Nanobody mutations against UPF0102 protein ELI_05985

The target is UPF0102 protein ELI_05985 from Erythrobacter litoralis.

Target sequence: MKRQIAERSGRDGERRAALWLRAKGWSILAQRVKTPRGEIDLVAKRGKLVAFVEVKWRKTRAELDHAIDEYRLSRVAAAAEAIAHDYAQDGEDYRIDVILLAPGSFPRHIANAWQP

Starting nanobody, numbered sequentially along the chain: EVQLVESGGGLVQAGGSLRLFCAASGFTISNYGTAWLRQAPGKRREWVADILFTGDINYADSVKDRFTISRDNAKNTVSLQMNSLKPEDTAIYFCARRYFGRIRRNRDDDDYYDYWGQGTQVTVSS

All structures and outcomes here are computed predictions, not measurements.

1. The first variant, F53A, removes an aromatic ring from the binder's CDR2. The starting design has no reliable pose, so the partners of F53 are unknown. Assuming the binder acquires F53A, the complex is predicted to be less stable. The pose stays uncertain, though alanine may simply offer too little hydrophobic surface.

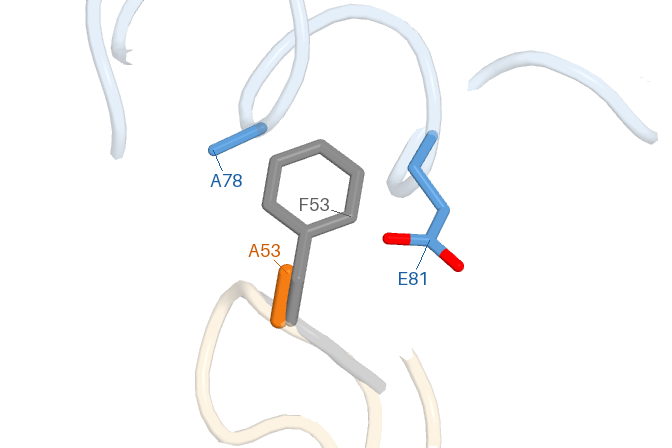
F53A near target A78 and E81, with the old binder laid onto the new pose, the old side chain gray, the new one orange and target residues blue. Throughout, dashed lines are the polar contacts of just the one model drawn; the discussion ignores those that don't recur across predictions.

2. L52H puts a polar ring in place of the neighbouring CDR2 leucine, whose contacts are also unknown. Judged against the running best, still the starting design, L52H confers diminished predicted binding. No dependable pose emerges to explain the loss.

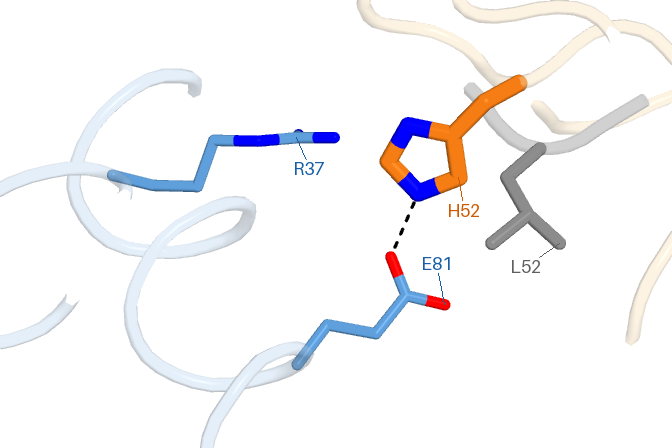
L52H, shown with target R37 and E81.

3. F100V trades a CDR3 phenylalanine with no assigned partners for a small branched side chain. Modelled binding after F100V is worse than that of the running best. The valine cannot be placed either, so lost aromatic packing is only a plausible reason.

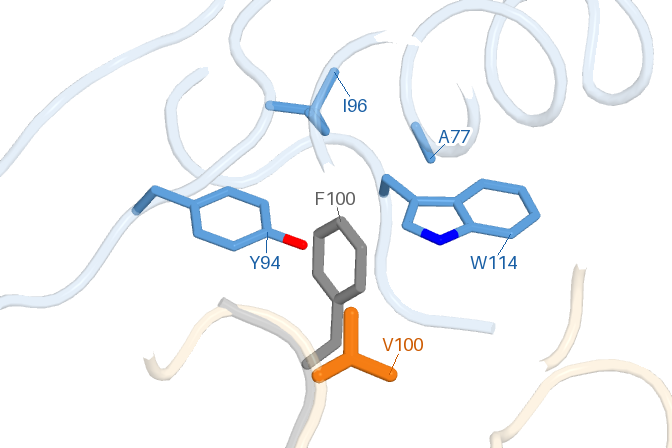
F100V, shown with target A77, Y94, I96 and W114.

4. R98N shortens and neutralizes a CDR3 arginine, again with no known contacts. The predicted verdict is a loss. With the complex still unresolved, we cannot tell whether length or charge matters.

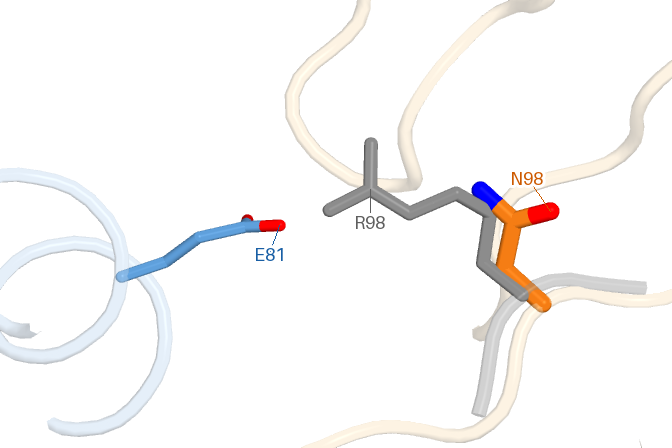
R98N, shown with target E81.

5. D56T+I103F removes a negative charge from CDR2 and adds a ring to CDR3, at positions not yet placed on the target. Assuming the binder acquires both, the complex is expected to be about as stable as before. The pose remains uncertain, and the mutations could be individually neutral or could cancel. Neither is kept.

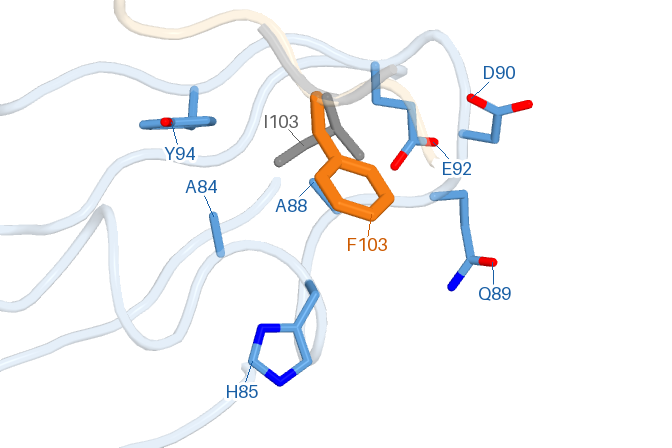
I103F, with target residues including A84, H85, A88 and Y94.

6. T54S removes a methyl group in CDR2 and keeps the hydroxyl; the threonine has no established partners. Judged against the running best, T54S confers improved predicted binding and is carried forward. A credible pose now appears. Binder S54 lies against target R37 and A78, hydrogen-bonds through its backbone to R37 and E81, and makes a further hydrogen bond to E81. The slimmer serine may let the loop settle closer to the target helix.

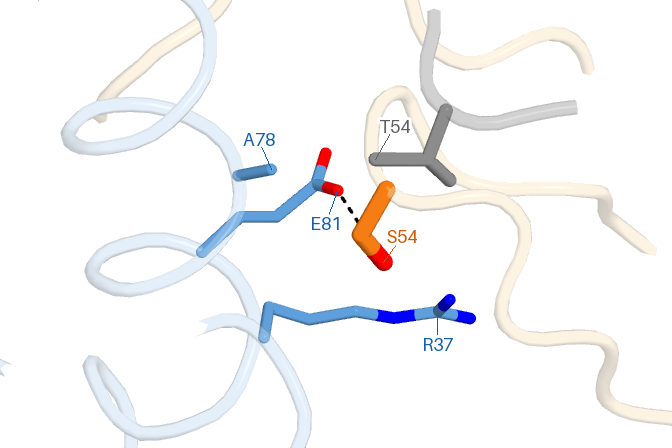
T54S, shown with target R37, A78 and E81.

7. G101I adds a branched side chain to a CDR3 glycine that shares a backbone hydrogen bond with target strand residue Y94. Predicted binding after G101I is worse than that of the running best. The pose becomes uncertain again, suggesting that pairing with this strand needs glycine's small size or conformational freedom.

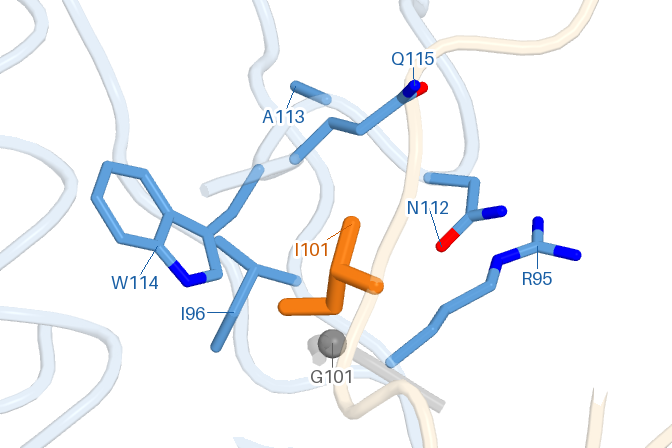
G101I, with the old binder laid onto the new pose and target residues including R95, I96 and W114.

8. F53I+I103V shrinks two hydrophobic residues. Binder F53 touches target S74, A77, A78, E81 and W114, and its backbone hydrogen-bonds to E81. Binder I103 rests against target A84, A88, Q89 and Y94 and pairs with the backbone of G91 and E92. The predicted verdict is a large gain, and both mutations are kept. I53 packs against only A78 and E81, V103 adds target H85, and both retain their backbone bonds. Binder N31 gains target W114, while S54 loses its A78 contact, its backbone bond to R37 and one bond to E81. Smaller side chains may seat the loops better, but neither mutation can be credited alone.

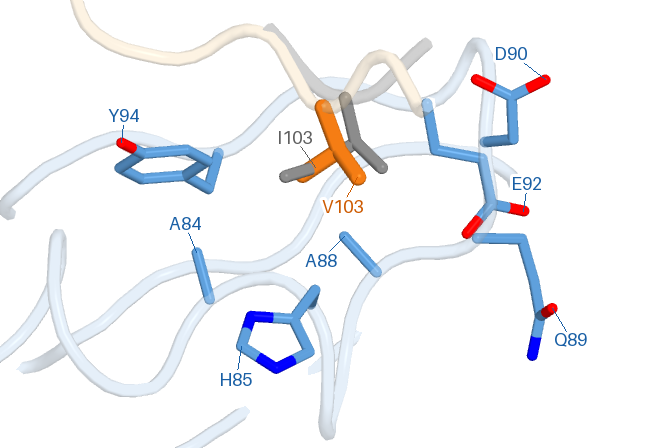
I103V, with target residues including A84, H85, A88, Q89 and Y94.

9. L52N+G101Y alters the binder leucine that leans on target E81 and the glycine that pairs with target Y94. Assuming the binder acquires both, the complex is predicted to be far less stable. No reliable pose survives. The earlier G101I result makes the tyrosine suspect, but lost leucine packing may also contribute.

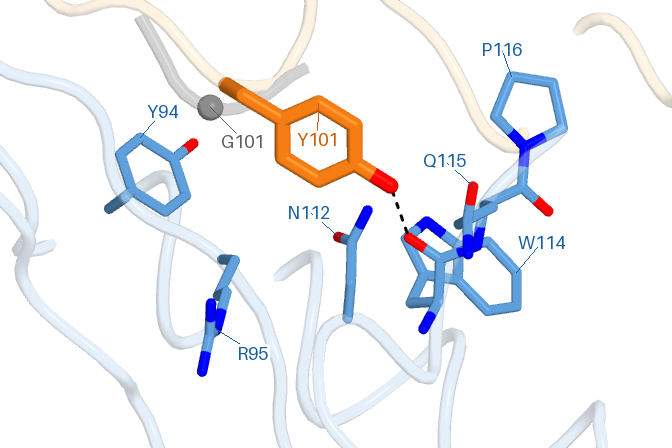
G101Y, with target residues including Y94, R95 and W114.

10. D56W places a large aromatic residue in CDR2, where the aspartate forms a salt bridge with target loop residue R37. Judged against the running best, D56W confers diminished modelled binding. The tryptophan finds no lasting partner. Binder S54 regains its backbone bond to R37, and binder R104 bonds to the backbone of target G91 and E92, but these apparently cannot replace the charge pair.

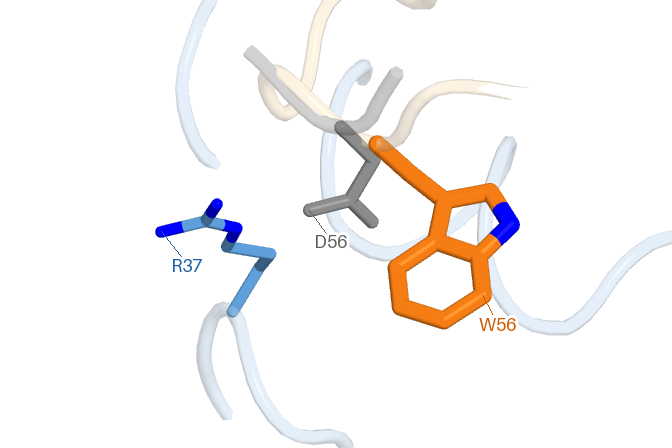
D56W, shown with target R37.

11. R105Y replaces a CDR3 arginine that lies against target D90 and hydrogen-bonds to it through the backbone. Predicted binding after R105Y is slightly better than that of the running best, so it joins T54S+F53I+I103V. Y105 keeps both interactions and also touches target Q89. The ring may cover this loop better, with the benefit perhaps limited because binder D109 now sits near the similarly charged D90.

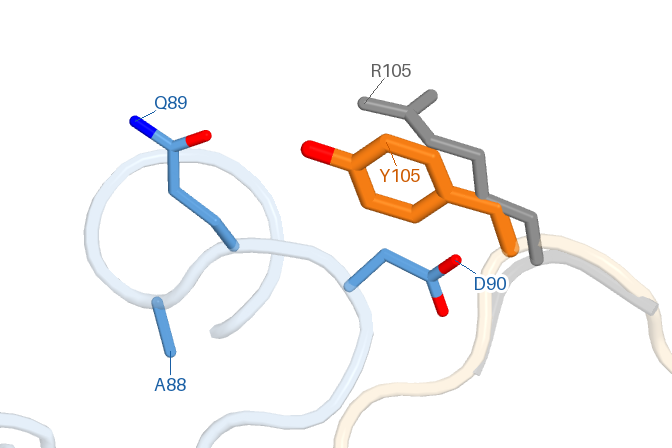
R105Y, shown with target A88, Q89 and D90.

12. I53H+R98Y changes the binder isoleucine that contacts target A78 and E81, along with an arginine that has no consistent target partner. The predicted verdict is a large loss. The binder can no longer be placed reliably. Histidine may suit the helix surface poorly, or CDR3 may need its arginine; this variant cannot separate the two.

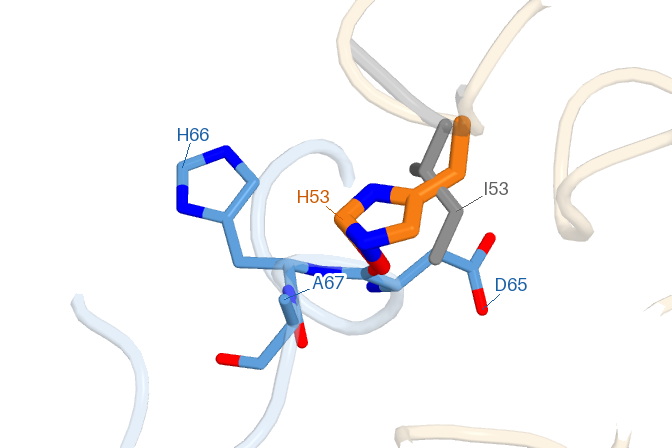
I53H, with the old binder laid onto the new pose and target D65, H66 and A67.

13. R98I changes that arginine alone, making a position without steady target contacts hydrophobic. Assuming the binder acquires R98I, the complex is expected to be far less stable. I98 also lacks a steady partner, but other contacts shift. Binder V103 loses target A84 and its backbone bonds to G91 and E92 while gaining H85 and D90, and binder R102 forms a salt bridge with target D93. R98 therefore seems to act indirectly, by supporting the shape of CDR3.

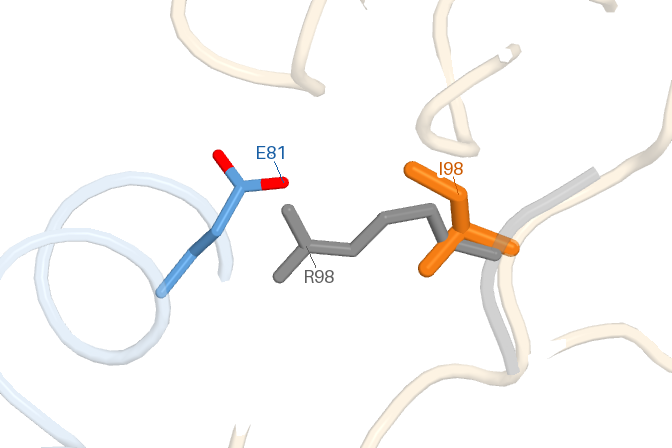
R98I, shown with target E81.

14. D56W returns, now on the binder carrying Y105, and again replaces the aspartate paired with target R37. Judged against the running best, it confers greatly diminished predicted binding. This time the whole pose is uncertain, consistent with the salt bridge helping to anchor CDR2.

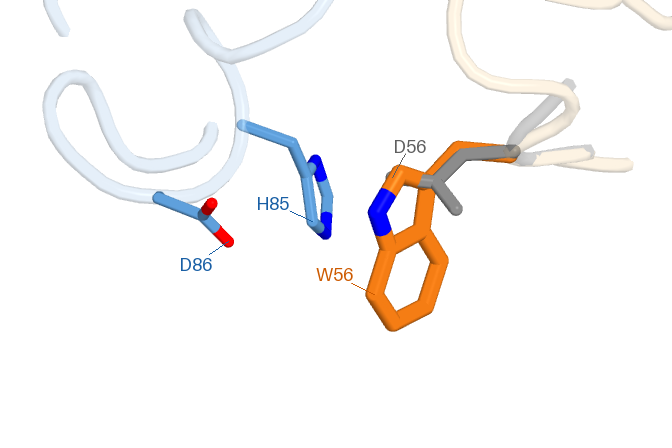
D56W, with the old binder laid onto the new pose and target H85 and D86.

15. G101F adds a ring to the binder glycine paired with target Y94. Computed binding after G101F is far worse than that of the running best. Yet F101 keeps the backbone bond and touches target R95, and the backbone of binder F100 gains a bond to Y94. Among other shifts, binder V103 loses target Q89 and binder R104 loses target G91. The contacts alone do not explain so large a loss; a bulky residue may strain a turn that glycine makes easily.

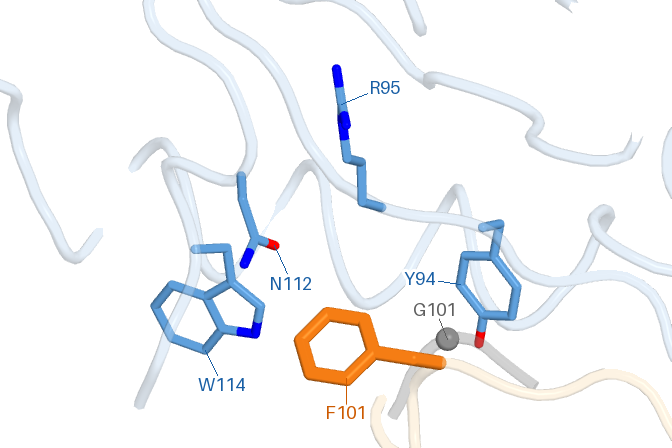
G101F, shown with target Y94, R95, N112 and W114.

16. D56Y exchanges the binder's salt-bridge partner for target R37 for an uncharged aromatic residue. The predicted verdict is a large loss. Y56 makes no persistent contact, and binder R104 leaves target G91. Gains elsewhere, including a salt bridge from binder R102 to target D93, do not compensate. As with tryptophan, the cause could be lost charge, added bulk or both.

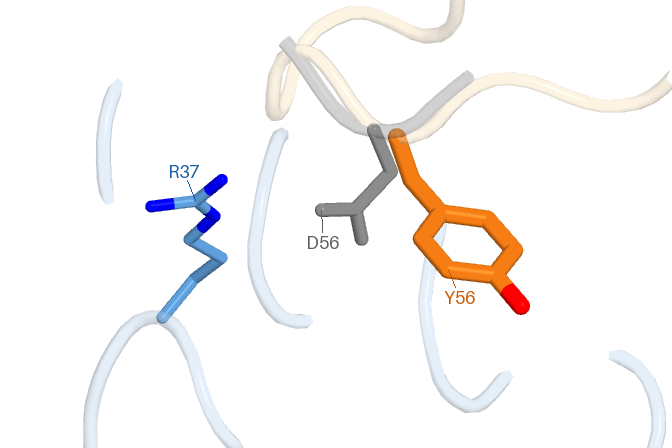
D56Y, shown with target R37.

17. R102Y replaces a CDR3 arginine that only grazes target E92, D93 and Y94. Assuming the binder acquires R102Y, the complex is predicted to be far less stable. Y102 settles against target G91 and E92, while binder R104 trades its G91 contact for a salt bridge with target D90. Binder S54 and Y105 also gain hydrogen bonds, so the contacts give no clear explanation. Positive charge at position 102 may complement this acidic stretch even without a fixed partner.

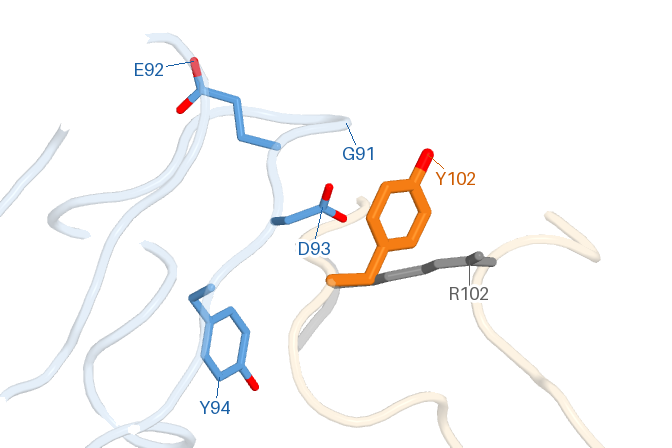
R102Y, shown with target G91, E92, D93 and Y94.

18. V103L lengthens the binder residue that touches target A84, A88, Q89 and Y94 and pairs with the backbone of G91 and E92. Judged against the running best, V103L confers essentially no change in predicted binding and is not kept. L103 retains the backbone bonds and exchanges Y94 for target H85. Binder I53 gains target A77, and binder D109 is no longer near target D90. The site appears to tolerate either aliphatic shape.

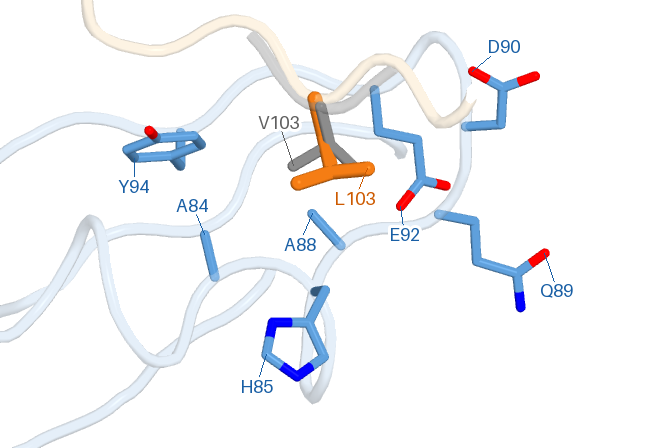
V103L, with target residues including A84, H85, A88, Q89 and Y94.

The best design overall carries F53I+T54S+I103V+R105Y and is predicted to bind far better than the start, with a confidently modelled interface.

Final sequence: EVQLVESGGGLVQAGGSLRLFCAASGFTISNYGTAWLRQAPGKRREWVADILISGDINYADSVKDRFTISRDNAKNTVSLQMNSLKPEDTAIYFCARRYFGRVRYNRDDDDYYDYWGQGTQVTVSS

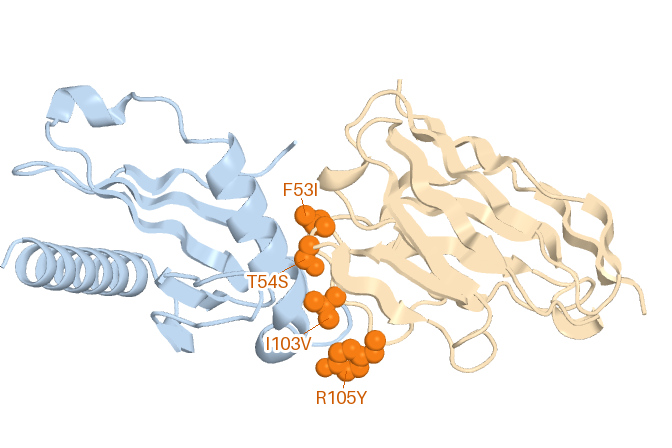
The final complex, with the target pale blue, the binder pale orange and side chains that differ from the start as orange spheres.

For this target, the predictions favor a CDR3 that pairs backbone to backbone, through binder G101 with target Y94 and binder V103 with target G91 and E92. They favor glycine at 101, valine or leucine at 103, and phenylalanine at 100, whose ring meets target A77, Y94, I96 and W114. Tyrosine at 105 gives a slight advantage against target Q89 and D90. Binder R98 and R102 are preferred despite making little direct contact.

In CDR2, the predictions favor hydrophobic L52 and I53 against the target helix around E81, with a small serine at 54 and an aspartate at 56 facing target R37. The evidence for I53 comes only in combination with V103. In CDR1, binder N31 touches target W114 and P116 and binder Y32 bonds to the backbone of P116, though neither position is varied here. The changes to avoid in these models are bulk at 101, aromatic residues at 56, trimming 53 to alanine or 100 to valine, histidine at 52, and replacing the arginine at 98 or 102.